# Interface chemistry of a minibinder against Oenococcus cysteine desulfurase

The target was cysteine desulfurase from Oenococcus.

Target sequence: MAFENTVLVRGDQGYRISPEIKAFTLRDLGFALNNAGAFVQTNMLEPEKGFSASRKLKITFTKDLTAFKISLLSGNEAINIDIFSNPKDKVLVEQYRFFMKQLIDRKVIETIS

Starting binder: SKREAKKGRLITKIIDHTIAVVLNTIRLIAVIKAGDSAANLAEQKELTDEIEDLADDIVDLTINLIKVLKGEEDIDEDEQEERNLANQ

Modelled complex:
């Protein structure tokens, strides 16, 4: 997935960067800088499995806060996964929506649908 | 030790990401050989974007591994570990 200002999450909806986004808010929400200077947050969708095994939601913002990525990942973080199609994944979708709602409430991103 | 565990995790992640690059590259070659339909061109772009993401991750993981080998602590990795422990 390329960095974009607007991201469509397959099986869910589109999101865009809020014009009110601030680096302080990202740090407060637990984003950390990677070696490229991007802000990265990786959250467990299955906290009971521990970080290594849990499927994950990874969100990355460019340093200048003009573009971002949303990735749903396997435990090894190397494989993009689908959490929306299988009814057995309802709990993961609830965790995903909780994290996305936090970003929306803190004016980091907003829905476009 | 924590340092030895960090080295092991980073090496494993680098290996897993490298395998994913190879598998996505094999898939990309097959899609290119299948022709230039609109569906195939869209899949070529998706696979190319995914390979680029994996490559960026490998570079970042490698830099972090070098820091661990030199005895420099990676604050991002420490923050991730602390978050995971707090969430348990």
């Amino acid at each position: 997935m390329a960095f974009e200002n607007t991201v469509l999450v397959r099986g869910d909806q589109g999101y865009r960067i809020s014009p009110e986004i601030k680096a302080f808010t990202l740090r407060d929400l637990g984003f950390a800088l990677n070696n490229a200077g991007a802000f990265v947050q990786t959250n467990m969708l299955e906290p009971e499995k521990g970080f290594s095994a849990s499927r994950k939601l990874k969100i990355t913002f460019t340093k200048d806060l003009t573009a971002f990525k949303i990735s749903l990942l396997s435990g090894n973080e190397a494989i993009n996964i689908d959490i929306f199609s299988n009814p057995k994944d309802k709990v993961l979708v609830e965790q995903y929506r909780f994290f996305m709602k936090q970003l929306i409430d803190r004016k980091v991103i907003e829905t476009i649908s | 030790s924590k340092r030895e565990a960090k080295k092991g995790r980073l090496i494993t992640k680098i290996i897993d990401h490298t395998i994913a690059v190879v598998l996505n590259t094999i898939r990309l070659i097959a899609v290119i050989k299948a022709g230039d339909s609109a569906a195939n061109l869209a899949e070529q772009k998706e696979l190319t974007d995914e390979i680029e993401d994996l490559a960026d991750d490998i570079v970042d993981l490698t830099i972090n591994l070098i820091k661990v080998l030199k005895g420099e602590e990676d604050i991002d990795e420490d923050e991730q570990e602390e978050r995971n422990l707090a969430n348990q």

All structures and outcomes here were computed, and no affinity was measured.

## The acidic face of helix 2 and the flanking helices

The first variant combined D53->A and D57->G on binder helix 2. D53 had rested against target M1, hydrogen bonded to its backbone and formed a salt bridge with target K69, while D57 had paired with target K58. Should the binder carry both mutations, the prediction went, its affinity would fall steeply. No reliable bound structure emerged. Removing the partners of both lysines was a plausible cause, though glycine could also have loosened the helix. The starting design remained the incumbent, the one to beat.

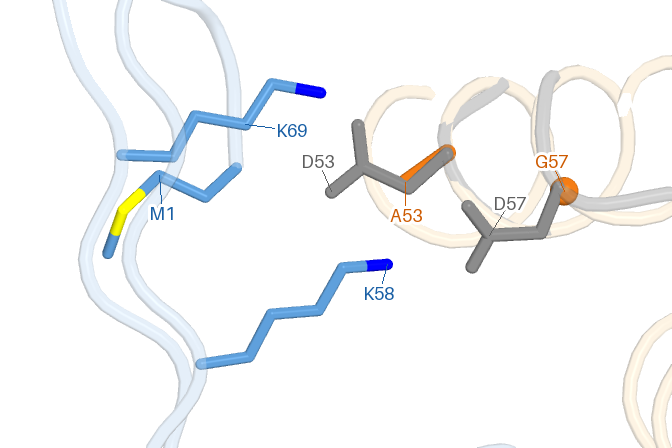
D53->A and D57->G overlaid on the earlier pose, with old side chains gray, new ones orange, and target M1, K58 and K69 blue. These views use one predicted model apiece and draw its polar contacts as dashes; the text goes by what most predictions agree on, which may be fewer bonds.

On helix 1, D16->N changed a residue that lay against target N76. This variant was predicted to bind much like the incumbent and was not kept. N16 still met N76, and binder E50 gained a hydrogen bond to the backbone of target M1. Asparagine is close to aspartate in shape, so the contact apparently did not need a charge.

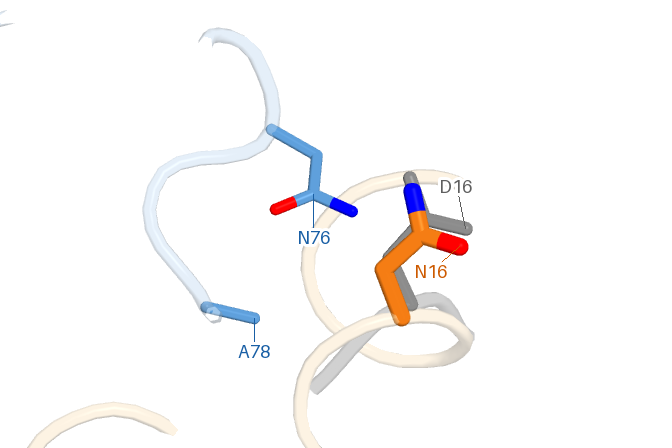
D16->N beside target N76 and A78.

R83->Q, on helix 3, replaced an arginine that hydrogen bonded to the backbone of target G30. Following this mutation, the modelled complex showed essentially unchanged binding, and the incumbent stayed. Q83 found no lasting partner and the binder shifted its position, which suggested that the arginine's bond was dispensable.

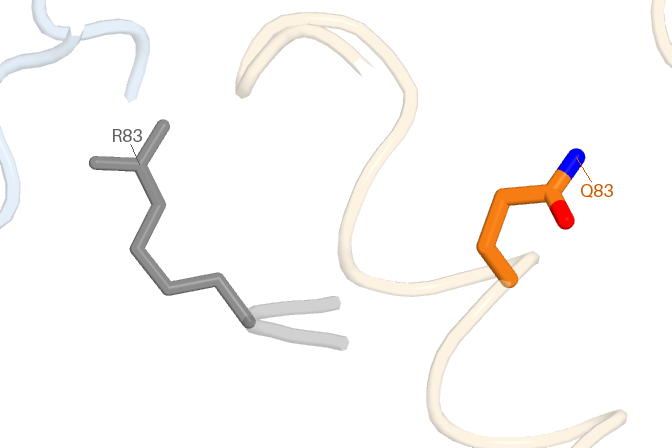
R83->Q with the old binder overlaid on the new pose and no target residue near enough to draw.

## The target's N35 loop

The next variant paired K13->S with D60->N. Binder K13 had formed a salt bridge with target E77, and binder D60 had nestled against target N35, with hydrogen bonds involving both side chains and backbones. The short version: much worse predicted binding. S13 made no stable contact, while N60 kept the hydrogen bonds but lost the close packing. Either the missing charge pair or a poorer fit at N35 could have been responsible.

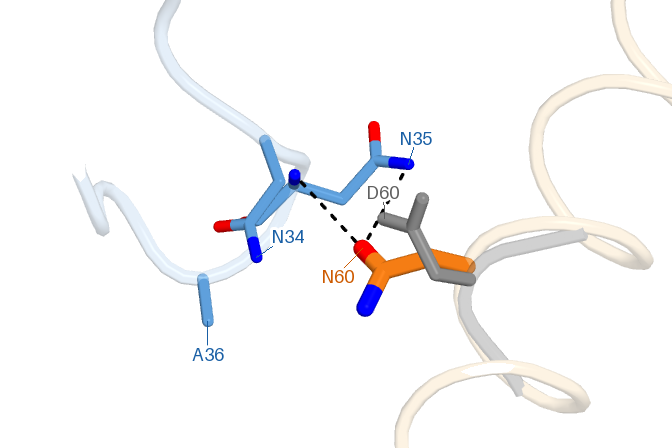
D60->N near target N34, N35 and A36.

D60->N was then combined with N64->H, altering two helix 2 residues that both hydrogen bonded to target N35. For this variant, computed binding deteriorated sharply. N60 only grazed target N34 and N35, and H64 held no contact. An asparagine amide needs well-placed donors and acceptors, and the bulkier histidine may have upset that arrangement, although neither mutation was tested alone.

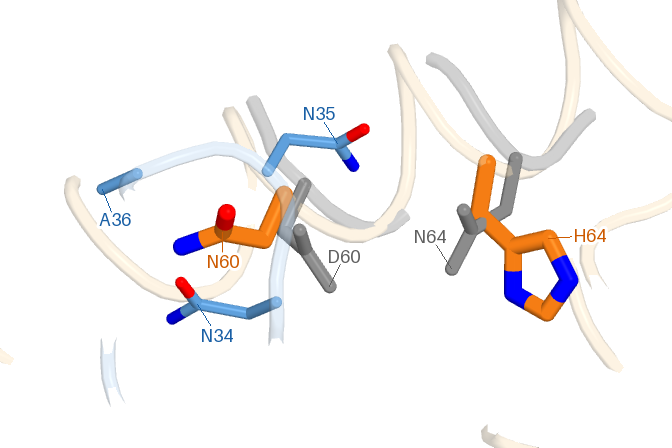
D60->N and N64->H near target N34, N35 and A36.

## Helix 2 between target M1 and the A78 loop

E50->D and D57->Y came together. Binder E50 had hydrogen bonded to target N80, and D57 had been the partner of target K58. With these in the binder, affinity was expected to fall a long way. The complex could not be modelled with confidence, so there were no new contacts to read. Aspartate might have been too short for N80, and tyrosine put a large neutral ring where a lysine had met an acid.

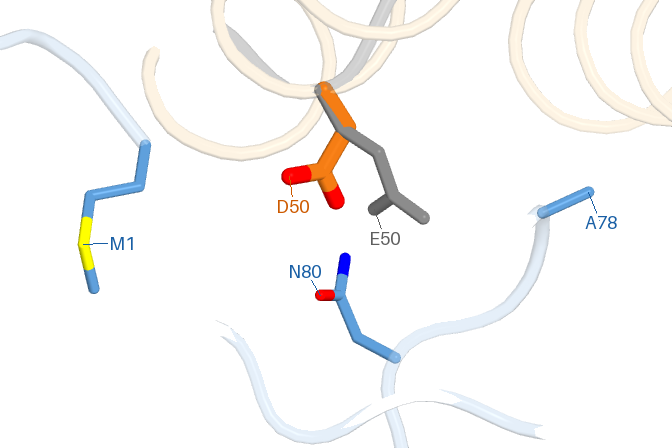
E50->D overlaid on the earlier pose, with target M1, A78 and N80.

Another variant carried L54->N on helix 2 and D78->Q on helix 3. L54 had leaned on target A78, while binder D78 had no consistent partner. As for this pair, it was predicted to bind more tightly, and it became the incumbent. N54 kept the packing and added a hydrogen bond to the backbone of A78, and binder Q78 reached target F51.

The binder also resettled. Its D49 made a backbone-to-backbone hydrogen bond with target M1, and its E50 met target I79 and switched its hydrogen bond from the side chain of target N80 to the backbone. The bridge from binder K13 to target E77 was lost. An amide probably suited the loop's exposed backbone better than leucine did, but this variant could not divide the credit.

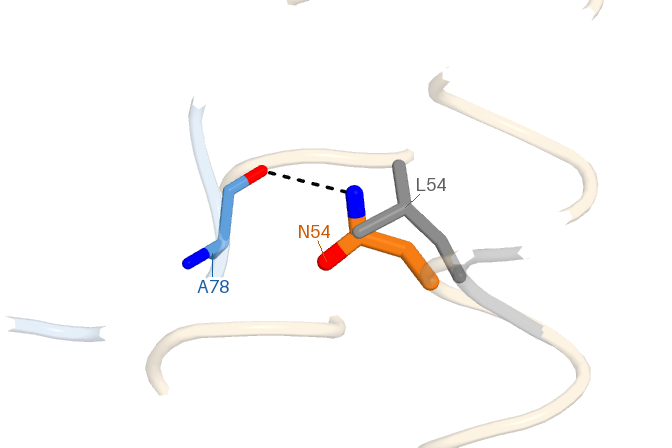
L54->N beside target A78.

On that new background, E46->H and D53->I replaced the acids paired with target R10 and K69 respectively, the latter acid also holding target M1. Following these mutations, the complex showed severely impaired binding in the prediction. No trustworthy pose was found. A likely reading was that neither a mostly neutral histidine nor an isoleucine could stand in for a carboxylate facing a basic residue.

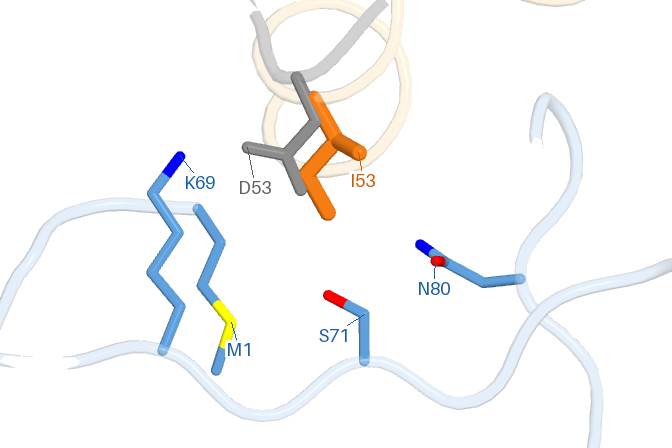
D53->I overlaid on the earlier pose, with target M1, K69, S71 and N80.

E50->L changed only the glutamate that lay against target I79 and N80 and bonded to the N80 backbone. In short, the model pointed to worse binding. L50 touched target A78 and N80, and the pose moved. Binder N24 and E46 gained hydrogen bonds to that loop, but binder D16 and H17 lost their packing on target N76 and A78 respectively. Leucine's side chain cannot hydrogen bond, and the rearrangement apparently did not make up for that.

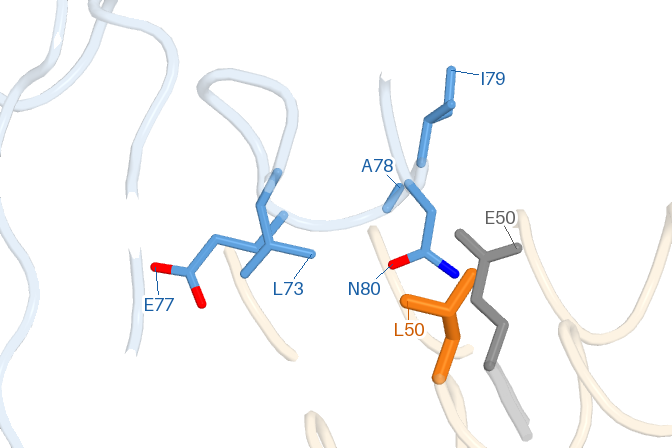
E50->L among target L73, E77, A78, I79 and N80.

E46->D with D53->V again altered the binder's partners for target R10 and for target M1 and K69. For this variant, predicted binding deteriorated badly. D46 hardly reached R10, and V53 kept the packing against M1 without the hydrogen bond or salt bridge. The binder shifted, with E50 and N54 losing contacts along the target's A78 loop. Reach at position 46 and charge at position 53 may both have mattered.

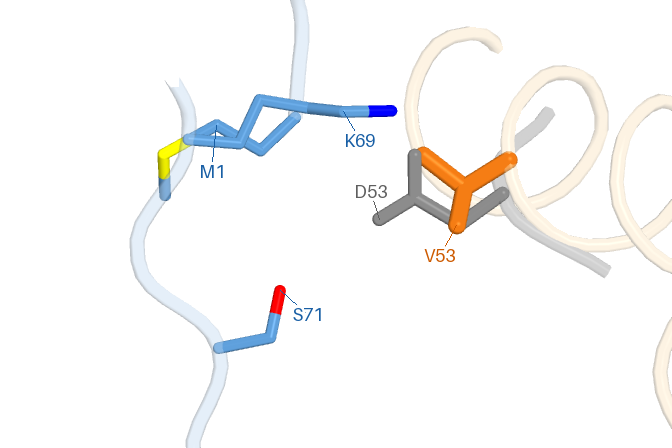
D53->V near target M1, K69 and S71.

## The interface rim and target A78

D16->N was next paired with N87->L. Binder D16 had sat against target N76, and N87 on helix 3 had no regular contact. Should the binder carry both, its affinity was expected to hold steady, and neither was adopted. N16 stayed on N76 and L87 found no partner. Binder E52 gained a hydrogen bond to the backbone of target M1, while binder H17 and E50 lost some packing. Position 16 again seemed indifferent to losing its charge.

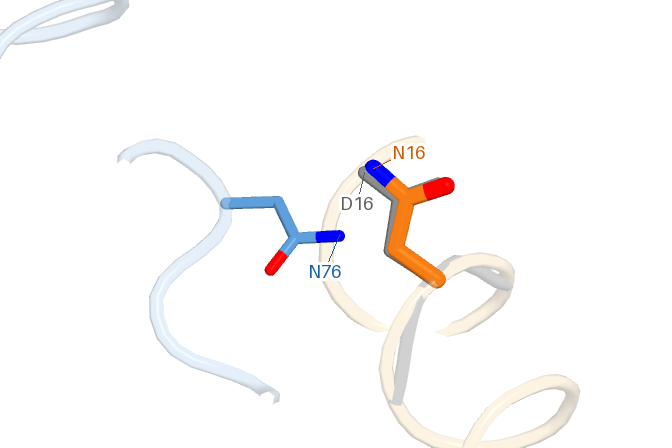
D16->N beside target N76.

D74->V changed a binder loop residue that only brushed target N35. On this binder, the mutation gave tighter predicted binding, and the variant became the incumbent. V74 itself had no stable target contact. Elsewhere, binder K13 regained its bridge to target E77, binder E50 bonded to the side chain of target N80, and binder N84 bonded to the backbone of target G30. The local contacts did not explain the gain, which may have come indirectly from a change in the loop's shape or charge.

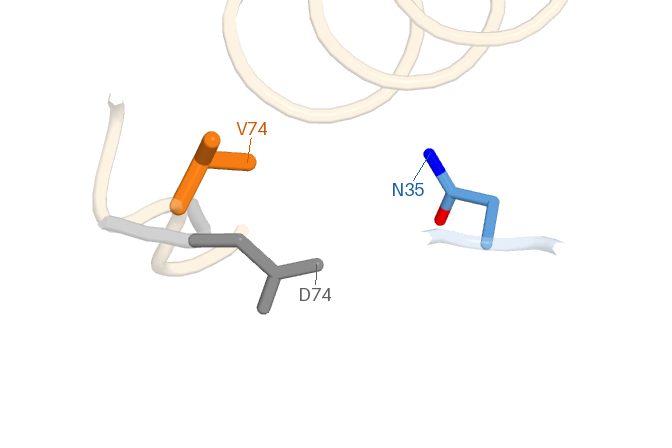
D74->V near target N35.

N54->L swapped out the asparagine that both rested on target A78 and hydrogen bonded to its backbone. The short version: worse predicted binding, so N54 stayed. Leucine kept only the packing, and the backbone bonds from binder D49 to target M1 and from binder E50 to target N80 also disappeared. This variant isolated position 54, and it supported the idea that a polar link to the loop's backbone helped seat the neighbouring part of helix 2.

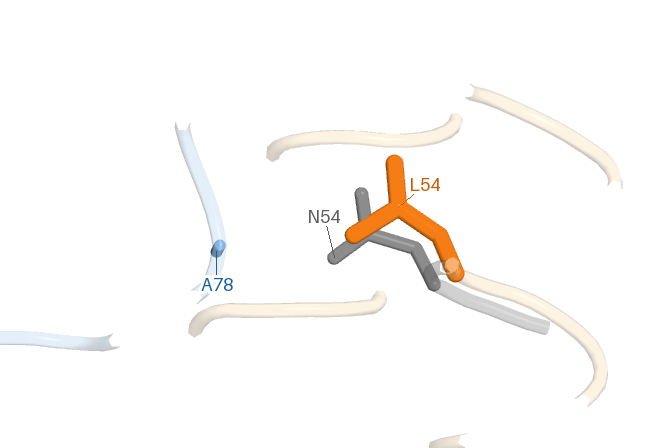
N54->L beside target A78.

A20->I enlarged a helix 1 residue that also touched target A78. For this variant, computed binding persisted about unchanged, and A20 was retained. I20 reached both target A78 and I79, and binder E52 bonded to the backbone of target M1, but binder E50 lost its packing on target N80. There seemed to be room for a larger hydrophobic group, with no net reward for it.

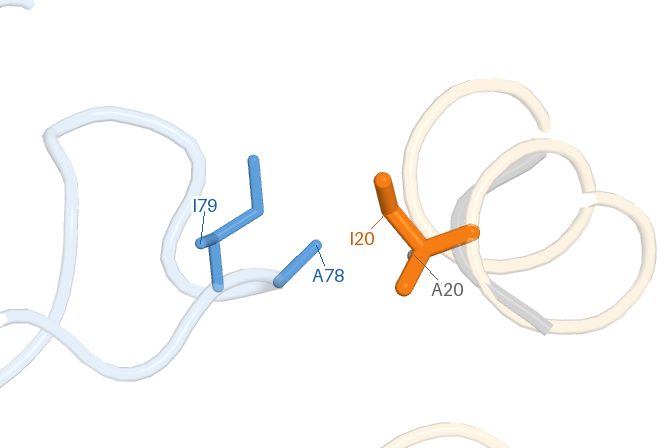
A20->I beside target A78 and I79.

## Helix 3 and the surface around target F51

E77->L replaced the binder's own E77, which hydrogen bonded to target T42, lay against target F51 and sat near the like charge of target E77. With leucine there, affinity was predicted to fall. L77 packed against T42 and F51 without the hydrogen bond. Binder E50 and N84 also lost hydrogen bonds to target N80 and G30 respectively, and binder Q80 left target A32. The bond to T42 was probably worth more than any relief from charge repulsion.

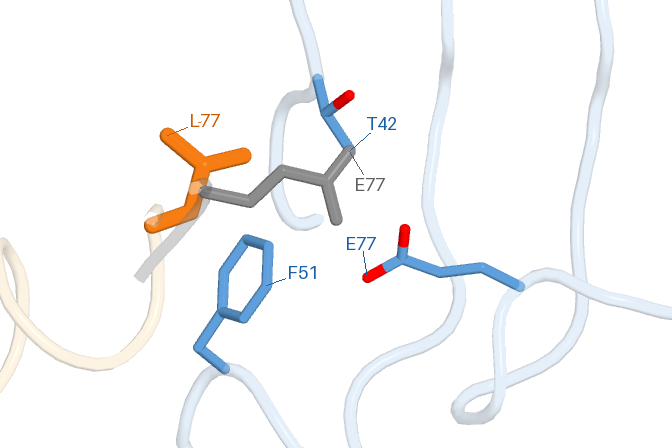
Binder E77->L near target T42, F51 and E77.

K13->E and E77->D changed two binder residues near target E77. K13 had formed a salt bridge with it, while binder E77 had engaged target T42 and F51. Regarding this pair, the model had it binding more loosely. E13 now faced a like charge, and D77 kept both the F51 contact and the nearby repulsion but lost the bond to T42. Binder E50 also lost a hydrogen bond to target N80. The charge reversal and the shorter acid were both plausible causes.

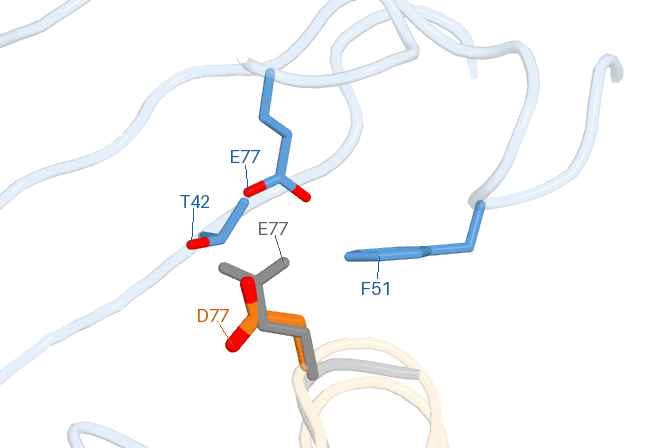
Binder E77->D near target T42, F51 and E77.

E81->D shortened a helix 3 residue that lay across target M44 and F51. As for its predicted binding, the variant roughly matched the incumbent and was not kept. D81 touched only F51, so the contact with M44 appeared to contribute little.

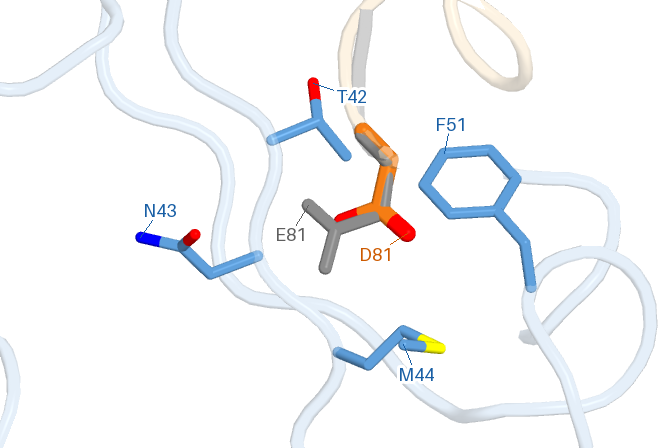
E81->D near target T42, N43, M44 and F51.

Q78->R replaced the binder glutamine resting on target F51. Following the mutation, the modelled complex showed much the same binding, and Q78 remained. R78 merely skimmed target F51 and S52, while binder E52 gained a bond to the backbone of target M1 and binder H17 came off target E77. Close packing from position 78 therefore seemed optional.

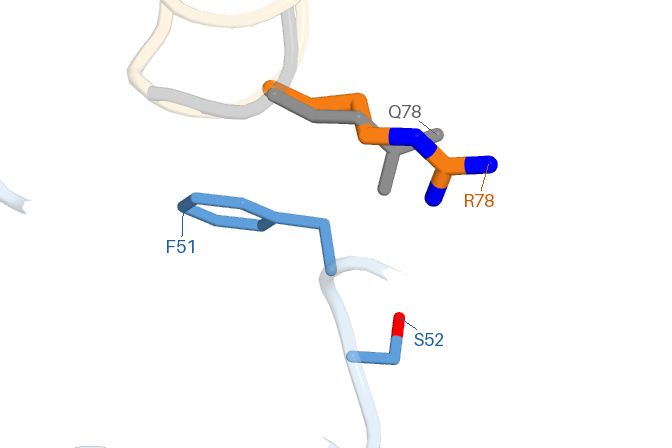
Q78->R near target F51 and S52.

## The interface as a whole

The best design overall carried L54->N, D74->V and D78->Q. Its predicted binding was far better than that of the start, and its interface was modelled with confidence.

Final binder: SKREAKKGRLITKIIDHTIAVVLNTIRLIAVIKAGDSAANLAEQKELTDEIEDNADDIVDLTINLIKVLKGEEVIDEQEQEERNLANQ

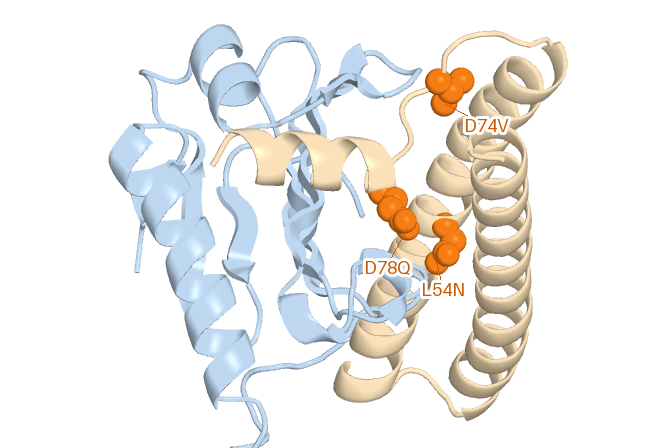
The whole final complex, with the target pale blue, the binder pale orange and the side chains that differ from the start as orange spheres.

The predictions favored an acidic face on helix 2, with binder E46, D53 and D57 meeting target R10, K69 and K58, and D53 also holding target M1. Further along, they favored polar side chains at binder D60, N64 and K67, hydrogen bonding to target N35. Every variant that disturbed either group fared far worse, although all were double mutants, so the evidence applied to the groups more than to any single residue.

Single mutations gave clearer guidance. The predictions preferred glutamate at binder position 50 for target N80, asparagine at 54 for the backbone of target A78, and glutamate at 77 for target T42. Valine beat aspartate at loop position 74 without a steady contact of its own. Lysine at 13 was a sensible partner for target E77, though it was never changed alone, and binder positions 16, 20, 78, 81, 83 and 87 tolerated the substitutions tried.

The changes to avoid, by these predictions, were removing the acids that faced basic target residues, probably shortening the glutamates that reached polar partners, and trading a hydrogen-bonding side chain for a hydrophobic one. Leucine still touched the target at binder positions 50, 54 and 77, yet each time it ranked below the polar residue.